The target is the multiple antibiotic resistance protein MarA from Shigella flexneri: MSRRNTDAITIHSILDWIEDNLESPLSLEKVSERSGYSKWHLQRMFKKETGHSLGQYIRSRKMTEIAQKLKESNEPILYLAERYGFESQQTLTRTFKNYFDVPPHKYRMTNMQGESRFLHPLNHYNS

The starting design is a 65-residue minibinder: SFEAFLDGITDEQLDELEERVDSLANAVTQAKPGSPERRAALRAYEAVDTVVTEKYREQKRRQAQ

Predicted structure:
């Protein structure tokens, strides 16, 4: 079995774990510990197999899920920030605005869907 | 009326309210869980959060007309 095939199997396992843990403080350190790969090897392998840096992937997945939750409920943004492991609502607001070009309150209250910027789970892409 | 109050909020004031919401959220986060300070900060947060939310909702309604 080639290293590329082995790396792909490993990446699918990591993607599944990320999806199960988006509502927690995710870090490169936790993924490295879970996978058994060094941080350097993990980042290189993940980028090679998915086209995304691991940090960028996690951030994009969290932003996508938060955007959907903003439309689905009236949950205070403060609690979304805490649930997805952001240091503060201010950090979530800045990250969200940088990602979607609108603040979360405006996103929630408009017909803007942001779907062109959504990143769907890579492990669920063809299921 | 609340609607008249919302109508008077300028875009610049809305930006300032957004910053205030974030500041109040930080105060909630930093306060001890279950404390009177946290409950007071949360009430202030919710009040300003509601104004910002309702201003954006009012702007959406005006666009639909």
């Amino acid at each position: 079995m080639s290293r590329r095939n082995t790396d792909a199997i490993t990446i699918h396992s990591i993607l599944d774990w990320i999806e199960d843990n988006l509502e927690s403080p995710l870090s490169l350190e936790k993924v490295s510990e879970r996978s058994g790969y060094s941080k350097w090897h993990l980042q290189r392998m993940f980028k090679k197999e998915t086209g995304h840096s691991l940090g960028q992937y996690i951030r994009s997945r969290k932003m996508t899920e938060i955007a959907q939750k903003l439309k689905e409920s009236n949950e205070p943004i403060l609690y979304l920030a805490e649930r997805y492991g952001f240091e503060s609502q201010q950090t979530l607001t800045r990250t969200f605005k940088n990602y979607f070009d609108v603040p979360p309150h405006k996103y929630r209250m408009t017909n803007m869907q942001g779907e062109s910027r959504f990143l769907h789970p890579l492990n669920h892409y063809n299921s | 009326s609340f609607e008249a109050f919302l109508d008077g909020i300028t875009d610049e004031q809305l930006d300032e309210l957004e910053e205030r919401v974030d500041s109040l959220a930080n105060a909630v986060t930093q306060a001890k869980p279950g404390s009177p300070e946290r409950r007071a900060a949360l009430r202030a947060y919710e009040a300003v959060d509601t104004v910002v939310t309702e201003k954006y909702r009012e702007q959406k309604r005006r666009q639909a007309q």

The site is mostly helical. The binder's second helix lies against MarA's L78, Q89, Q90 and T93 and reaches P103 and H105, while its third helix runs from L78 past H105 and K106 to M109 and N111. Every residue numbered above 65 here belongs to MarA, and the rest belong to the binder.

All structures and changes in binding below are predictions, not measurements. Each mutant is built on, and compared with, the best design so far, called the template.

## Leucine at 18

Does the E18L mutant bind more tightly or more loosely than the template? More loosely, the prediction says. E18, on the second helix, rests against MarA's P103 and hydrogen-bonds to H105. Leucine cannot make that bond, a plausible cause, though the mutant has no reliable pose to inspect.

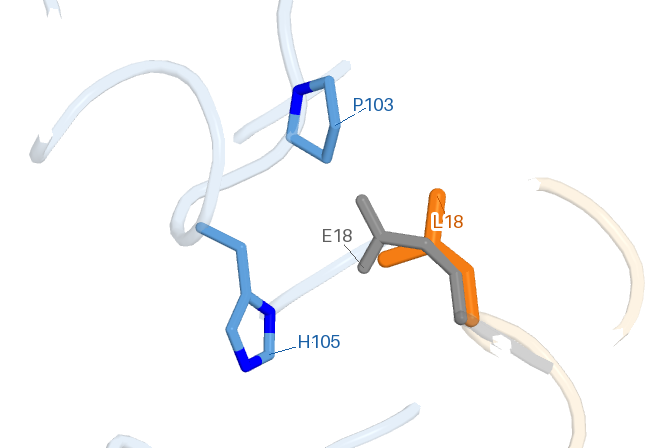
E18L beside MarA's P103 and H105, with the old side chain in gray, the new one in orange and target residues in blue. The close-ups each come from a single predicted structure, whose polar contacts are dashed; a bond that most other predictions lack is treated as absent in the text.

## Proline at 18, methionine at 25

Do E18P and A25M together reduce affinity? Yes, predicted affinity falls sharply, and the binder cannot be placed with confidence. Proline removes the bond to H105 and tends to disrupt helices, while methionine may crowd the spot where A25 meets Q89. Either could be responsible.

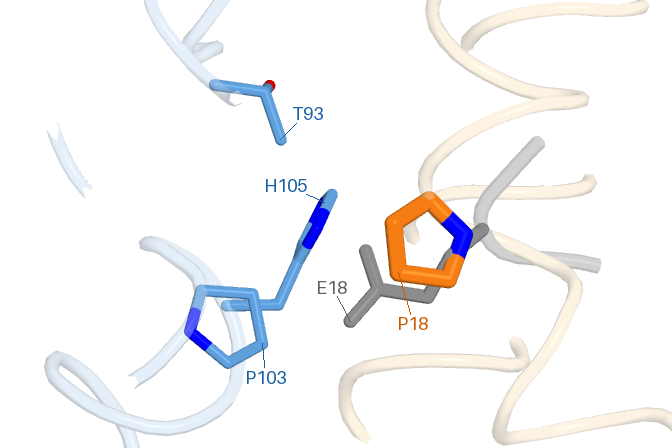
E18P near MarA's T93, P103 and H105, with the mutant laid onto the earlier design's pose.

## Serine at 21

After V21S, does binding go down? No, it is predicted to go up. Valine at this second-helix position only grazes MarA's Q89 and H105, whereas serine hydrogen-bonds to Q89. A small hydroxyl seems to suit the glutamine's amide better than a hydrophobic branch does. V21S joins the template.

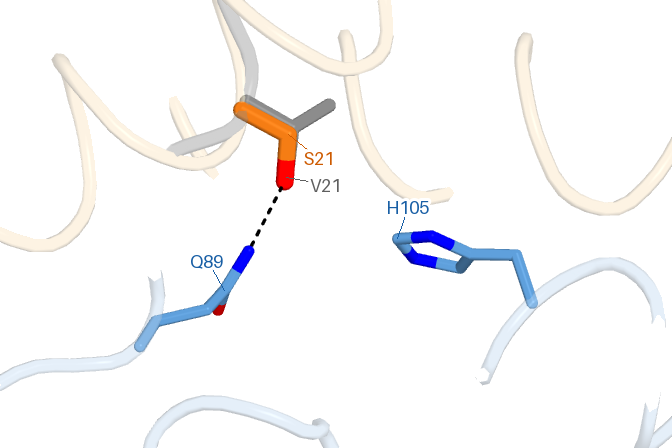
V21S with MarA's Q89 and H105.

## Arginines at 18 and 42

What should we expect from E18R with L42R? Binding is likely impaired. On the third helix, R42 turns a faint touch on MarA's Y79 into packing and forms a salt bridge with E82, and the binder's E46 also engages Y79. But R18 lies against H105 without the hydrogen bond or the P103 contact. The pose shifts, S21 loses its bond to Q89, and Y45 stops packing there. The new contacts apparently do not repay those losses.

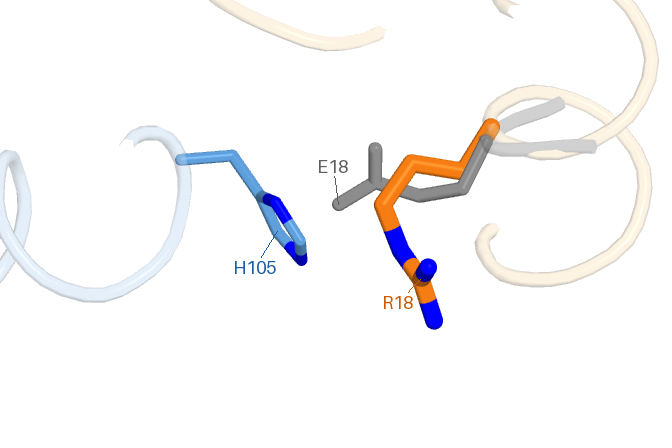
E18R beside MarA's H105, with the old binder laid onto the new pose.

## Arginine at 18, leucine at 22

Is E18R with D22L enhancing, neutral or detrimental? Strongly detrimental to predicted affinity. D22, on the second helix, hydrogen-bonds to MarA's Q89 and T93, while leucine merely brushes Q89 and Q90. R18 again lacks the bond to H105, and the shifted pose breaks the S21 bond too. Losing so much polar pairing probably outweighs new links from the binder's R38 to E82 and E46 to Y79.

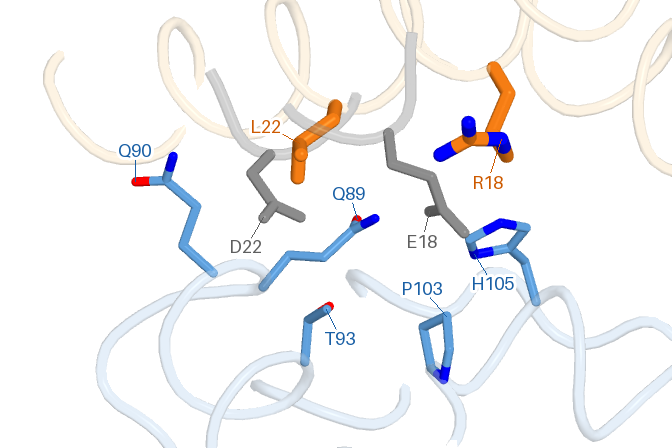
D22L and E18R with MarA's Q89, Q90, T93, P103 and H105.

## Tyrosine at 22

Does D22Y tighten or loosen the binder's hold? It loosens the modelled hold greatly, leaving no dependable pose. The short aspartate fits among Q89, Q90 and T93 and accepts hydrogen bonds there. A large aromatic ring probably cannot reproduce that arrangement.

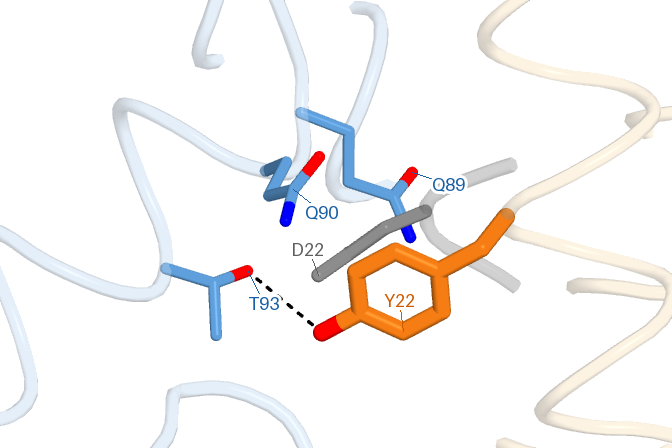
D22Y with MarA's Q89, Q90 and T93.

## Phenylalanine at 45

Does Y45F cost affinity? Yes, the computed loss is large. Y45, on the third helix, presses against L78 and Q89 and hydrogen-bonds to both, through the backbone in the case of L78. Phenylalanine keeps the ring and lacks only the hydroxyl. Although the mutant's pose is uncertain, so small a change suggests that those bonds matter greatly.

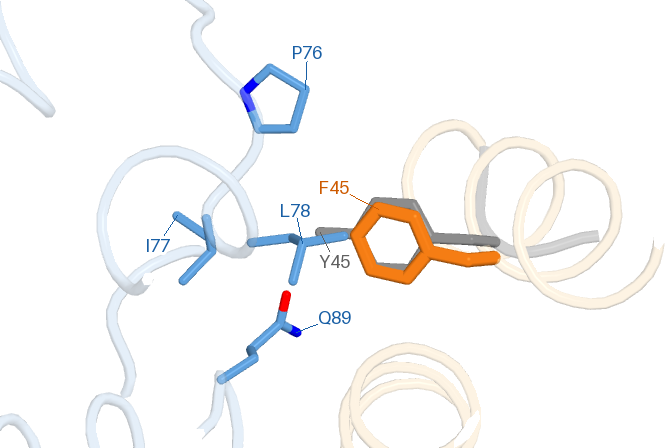
Y45F among MarA's P76, I77, L78 and Q89.

## Isoleucine at 25, valine at 42

With A25I and L42V in place, does binding drop? Yes, steeply in the prediction, and no trustworthy pose emerges. A25 nestles against L78 and Q89, where a branched side chain may not fit, while L42 hardly reaches Y79. Crowding at 25 is a reasonable guess, but neither replacement is tested alone.

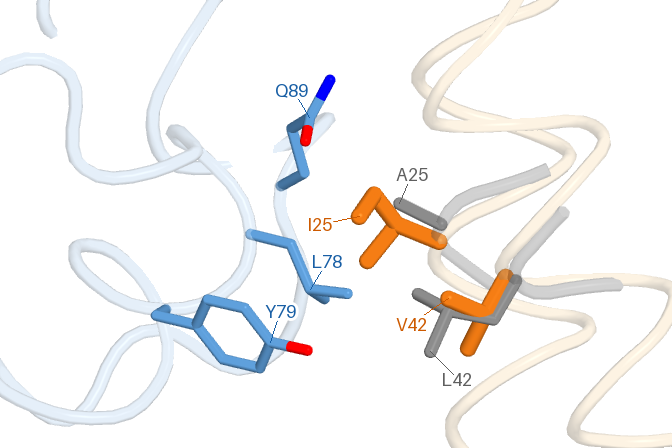
A25I and L42V near MarA's L78, Y79 and Q89, with the mutant laid onto the earlier design's pose.

## Alanine at 60, glutamine at 64

What is the expected outcome of K60A with A64Q? Binding is likely improved. Near the end of the third helix, K60 gives up a hydrogen bond to the backbone of M109, and alanine only skims M109 and T110. Q64 just reaches N111, where A64 had no steady contact. These contacts do not explain the gain, and neither replacement can claim it alone. Both enter the template.

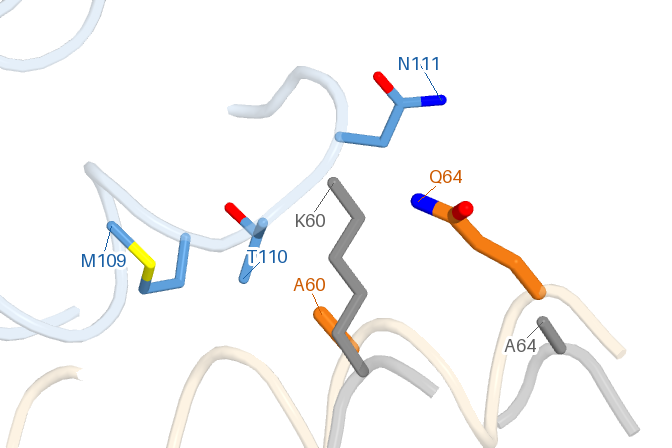
K60A and A64Q with MarA's M109, T110 and N111.

## Isoleucine at 18

Does E18I help, hurt or do neither? It hurts predicted affinity badly. Isoleucine keeps no lasting contact with MarA, so the bond to H105 and the packing against P103 and H105 vanish. The binder's T53 also leaves M109. Gains elsewhere, including a bond from E46 to Y79, appear to be poor compensation.

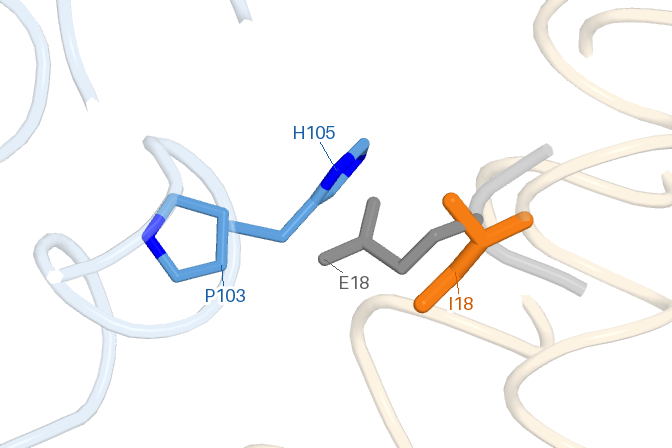
E18I with MarA's P103 and H105.

## Valine at 60

Is the A60V mutant a tighter or looser binder? Neither, as it is predicted to bind about as well. Valine settles against M109 and T110, which alanine scarcely reaches, while E18 loses its contact with P103. The added packing brings no evident net benefit, and the template keeps A60.

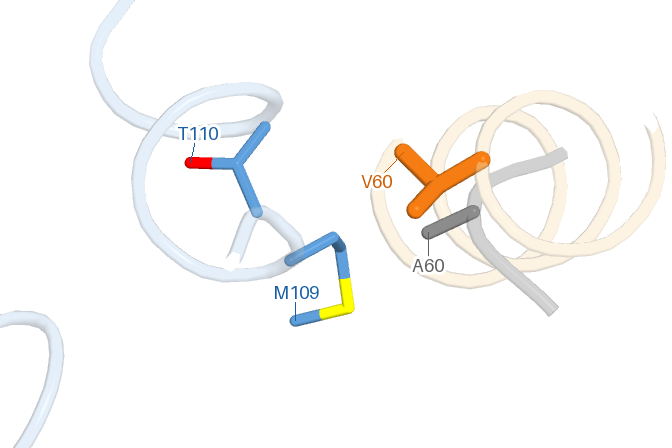
A60V with MarA's M109 and T110.

## Glutamine at 60

Does A60Q lower affinity? No, computed affinity stays about where it is. The longer, polar glutamine lies against T110 and N111, yet like valine it offers no advantage. This edge of the interface seems tolerant, and alanine stays.

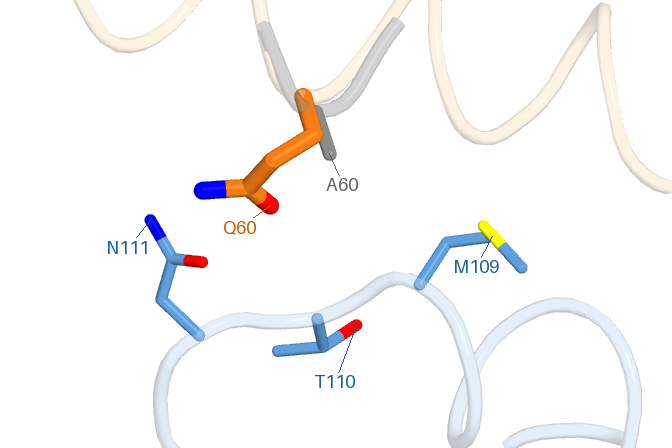
A60Q with MarA's M109, T110 and N111.

## Glutamate at 40

Does binding fall after A40E? No, it is expected to stay level. Neither side chain at this third-helix position makes steady contact with MarA, so the new charge presumably has little to act on. The replacement is not kept.

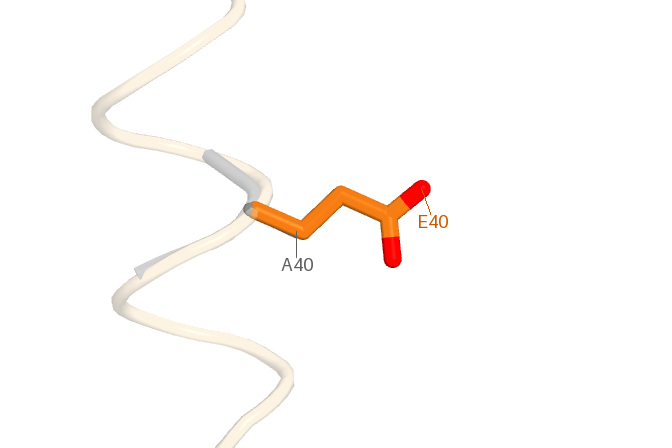
A40E, with no target residue close enough to be drawn.

## Serine at 18, leucine at 60

What is the forecast for E18S with A60L? Binding is likely much impaired. The short serine only grazes H105, losing glutamate's bond and packing. Leucine rests on M109, and the binder's R57 gains a bond to N74. Given the tolerance at 60 and the sensitivity at 18, E18S is the likelier cause, though the pair does not prove it.

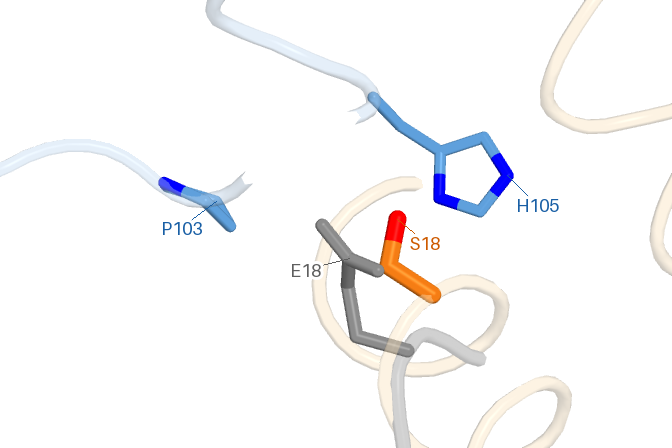
E18S with MarA's P103 and H105.

## Phenylalanine at 57

Is R57F beneficial, neutral or harmful? Harmful to modelled binding. Both arginine and phenylalanine lean on M109 from the third helix, so the contacts do not explain the loss. A flexible, charged side chain may suit this spot better than a rigid ring.

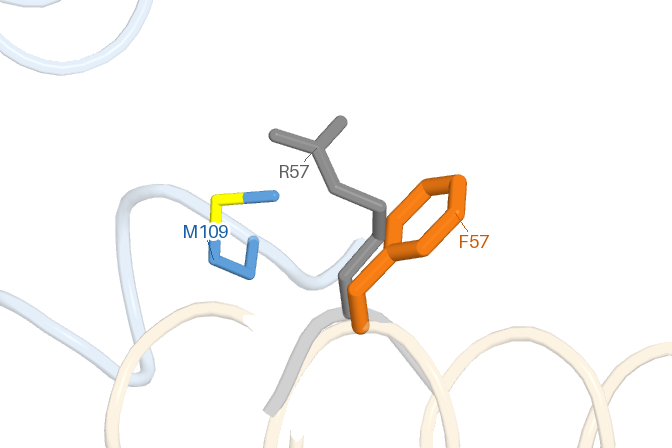
R57F beside MarA's M109.

## Isoleucine at 52

Does V52I make binding tighter or looser? Tighter, by prediction. Both residues sit against H105 from the third helix, and no new partner appears. Isoleucine's extra carbon may cover the histidine ring more fully. V52I is carried into the template.

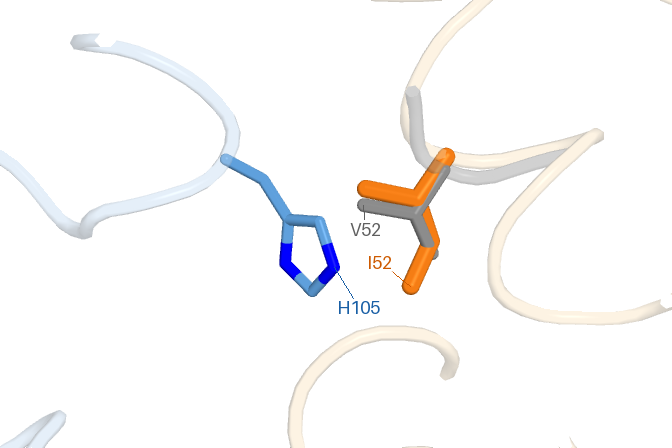
V52I beside MarA's H105.

## Aspartate at 18

Does E18D reduce affinity? Yes, it reduces predicted affinity greatly. Aspartate keeps the charge and the hydrogen bond to H105, and D22 gains a bond to T93, but the packing against P103 and H105 is gone. An acid alone is apparently not enough, and glutamate's extra length seems to matter too.

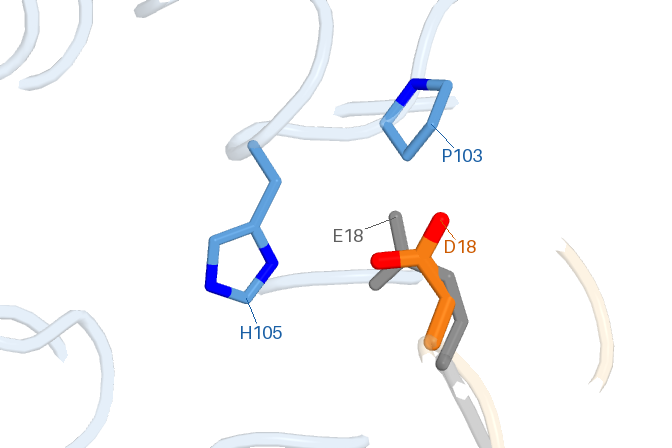
E18D with MarA's P103 and H105.

## Alanine at 49

After D49A, does binding weaken? No, it holds about level in the prediction. D49 hydrogen-bonds to H105 from the third helix, and alanine barely reaches that residue. Perhaps the bond only just repays the cost of taking the aspartate out of water. The template retains D49.

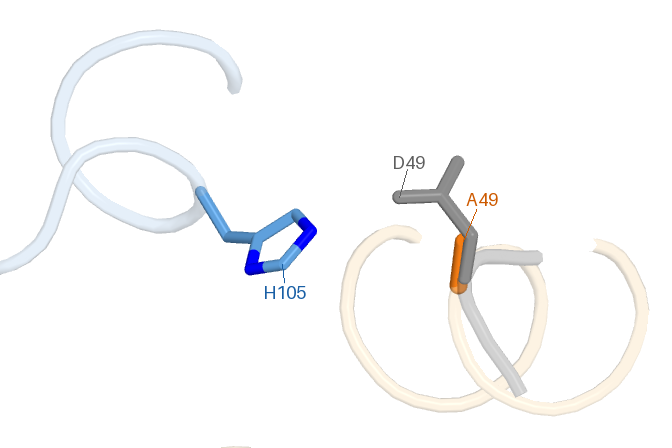
D49A beside MarA's H105.

## Lysine at 42

How is L42K expected to fare? Binding is likely impaired. Leucine and lysine both make only glancing contact with Y79, so the interface offers no clear explanation. The template keeps leucine.

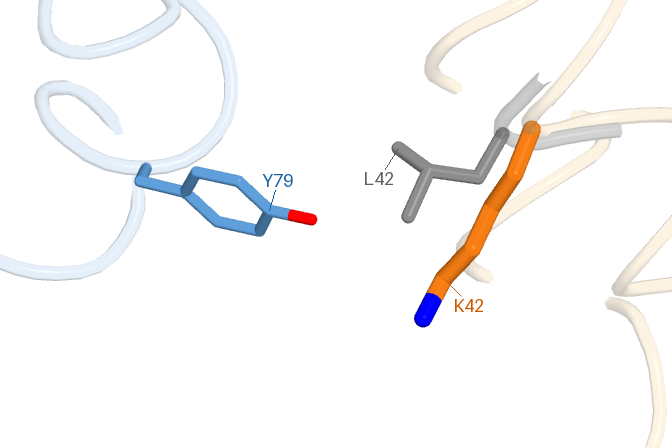
L42K beside MarA's Y79.

## What MarA wants from a binder

The best design carries V21S, V52I, K60A and A64Q: SFEAFLDGITDEQLDELEERSDSLANAVTQAKPGSPERRAALRAYEAVDTVITEKYREQARRQQQ

It is predicted to bind far better than the starting design, and its interface is modelled with confidence.

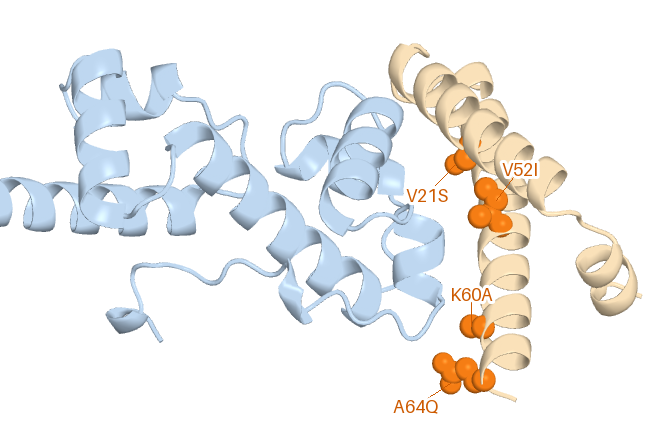
The final complex, with MarA in pale blue, the binder in pale orange and the side chains that differ from the start as orange spheres.

The predictions favor precisely fitted polar side chains around MarA's Q89 and H105. Near Q89, that means serine at binder position 21, aspartate at 22 and tyrosine at 45, whose hydroxyl also reaches the L78 backbone. At H105, it means glutamate at 18, long enough both to bond and to pack, with isoleucine at 52 against the same histidine. Alanine at 25 and valine at 28 cover L78, while T53, Y56 and R57 cover M109.

There is more freedom at 40, at 49 and at 60, where alanine, valine and glutamine do about equally well. The predictions argue against shortening E18 or making it hydrophobic, removing the Y45 hydroxyl, and putting a bulky residue at 22 or, less certainly, at 25. They also disfavor lysine at 42 and phenylalanine at 57. Extra contacts toward MarA's Y79 and E82 do not appear worth having if they cost the bonds to Q89 and H105.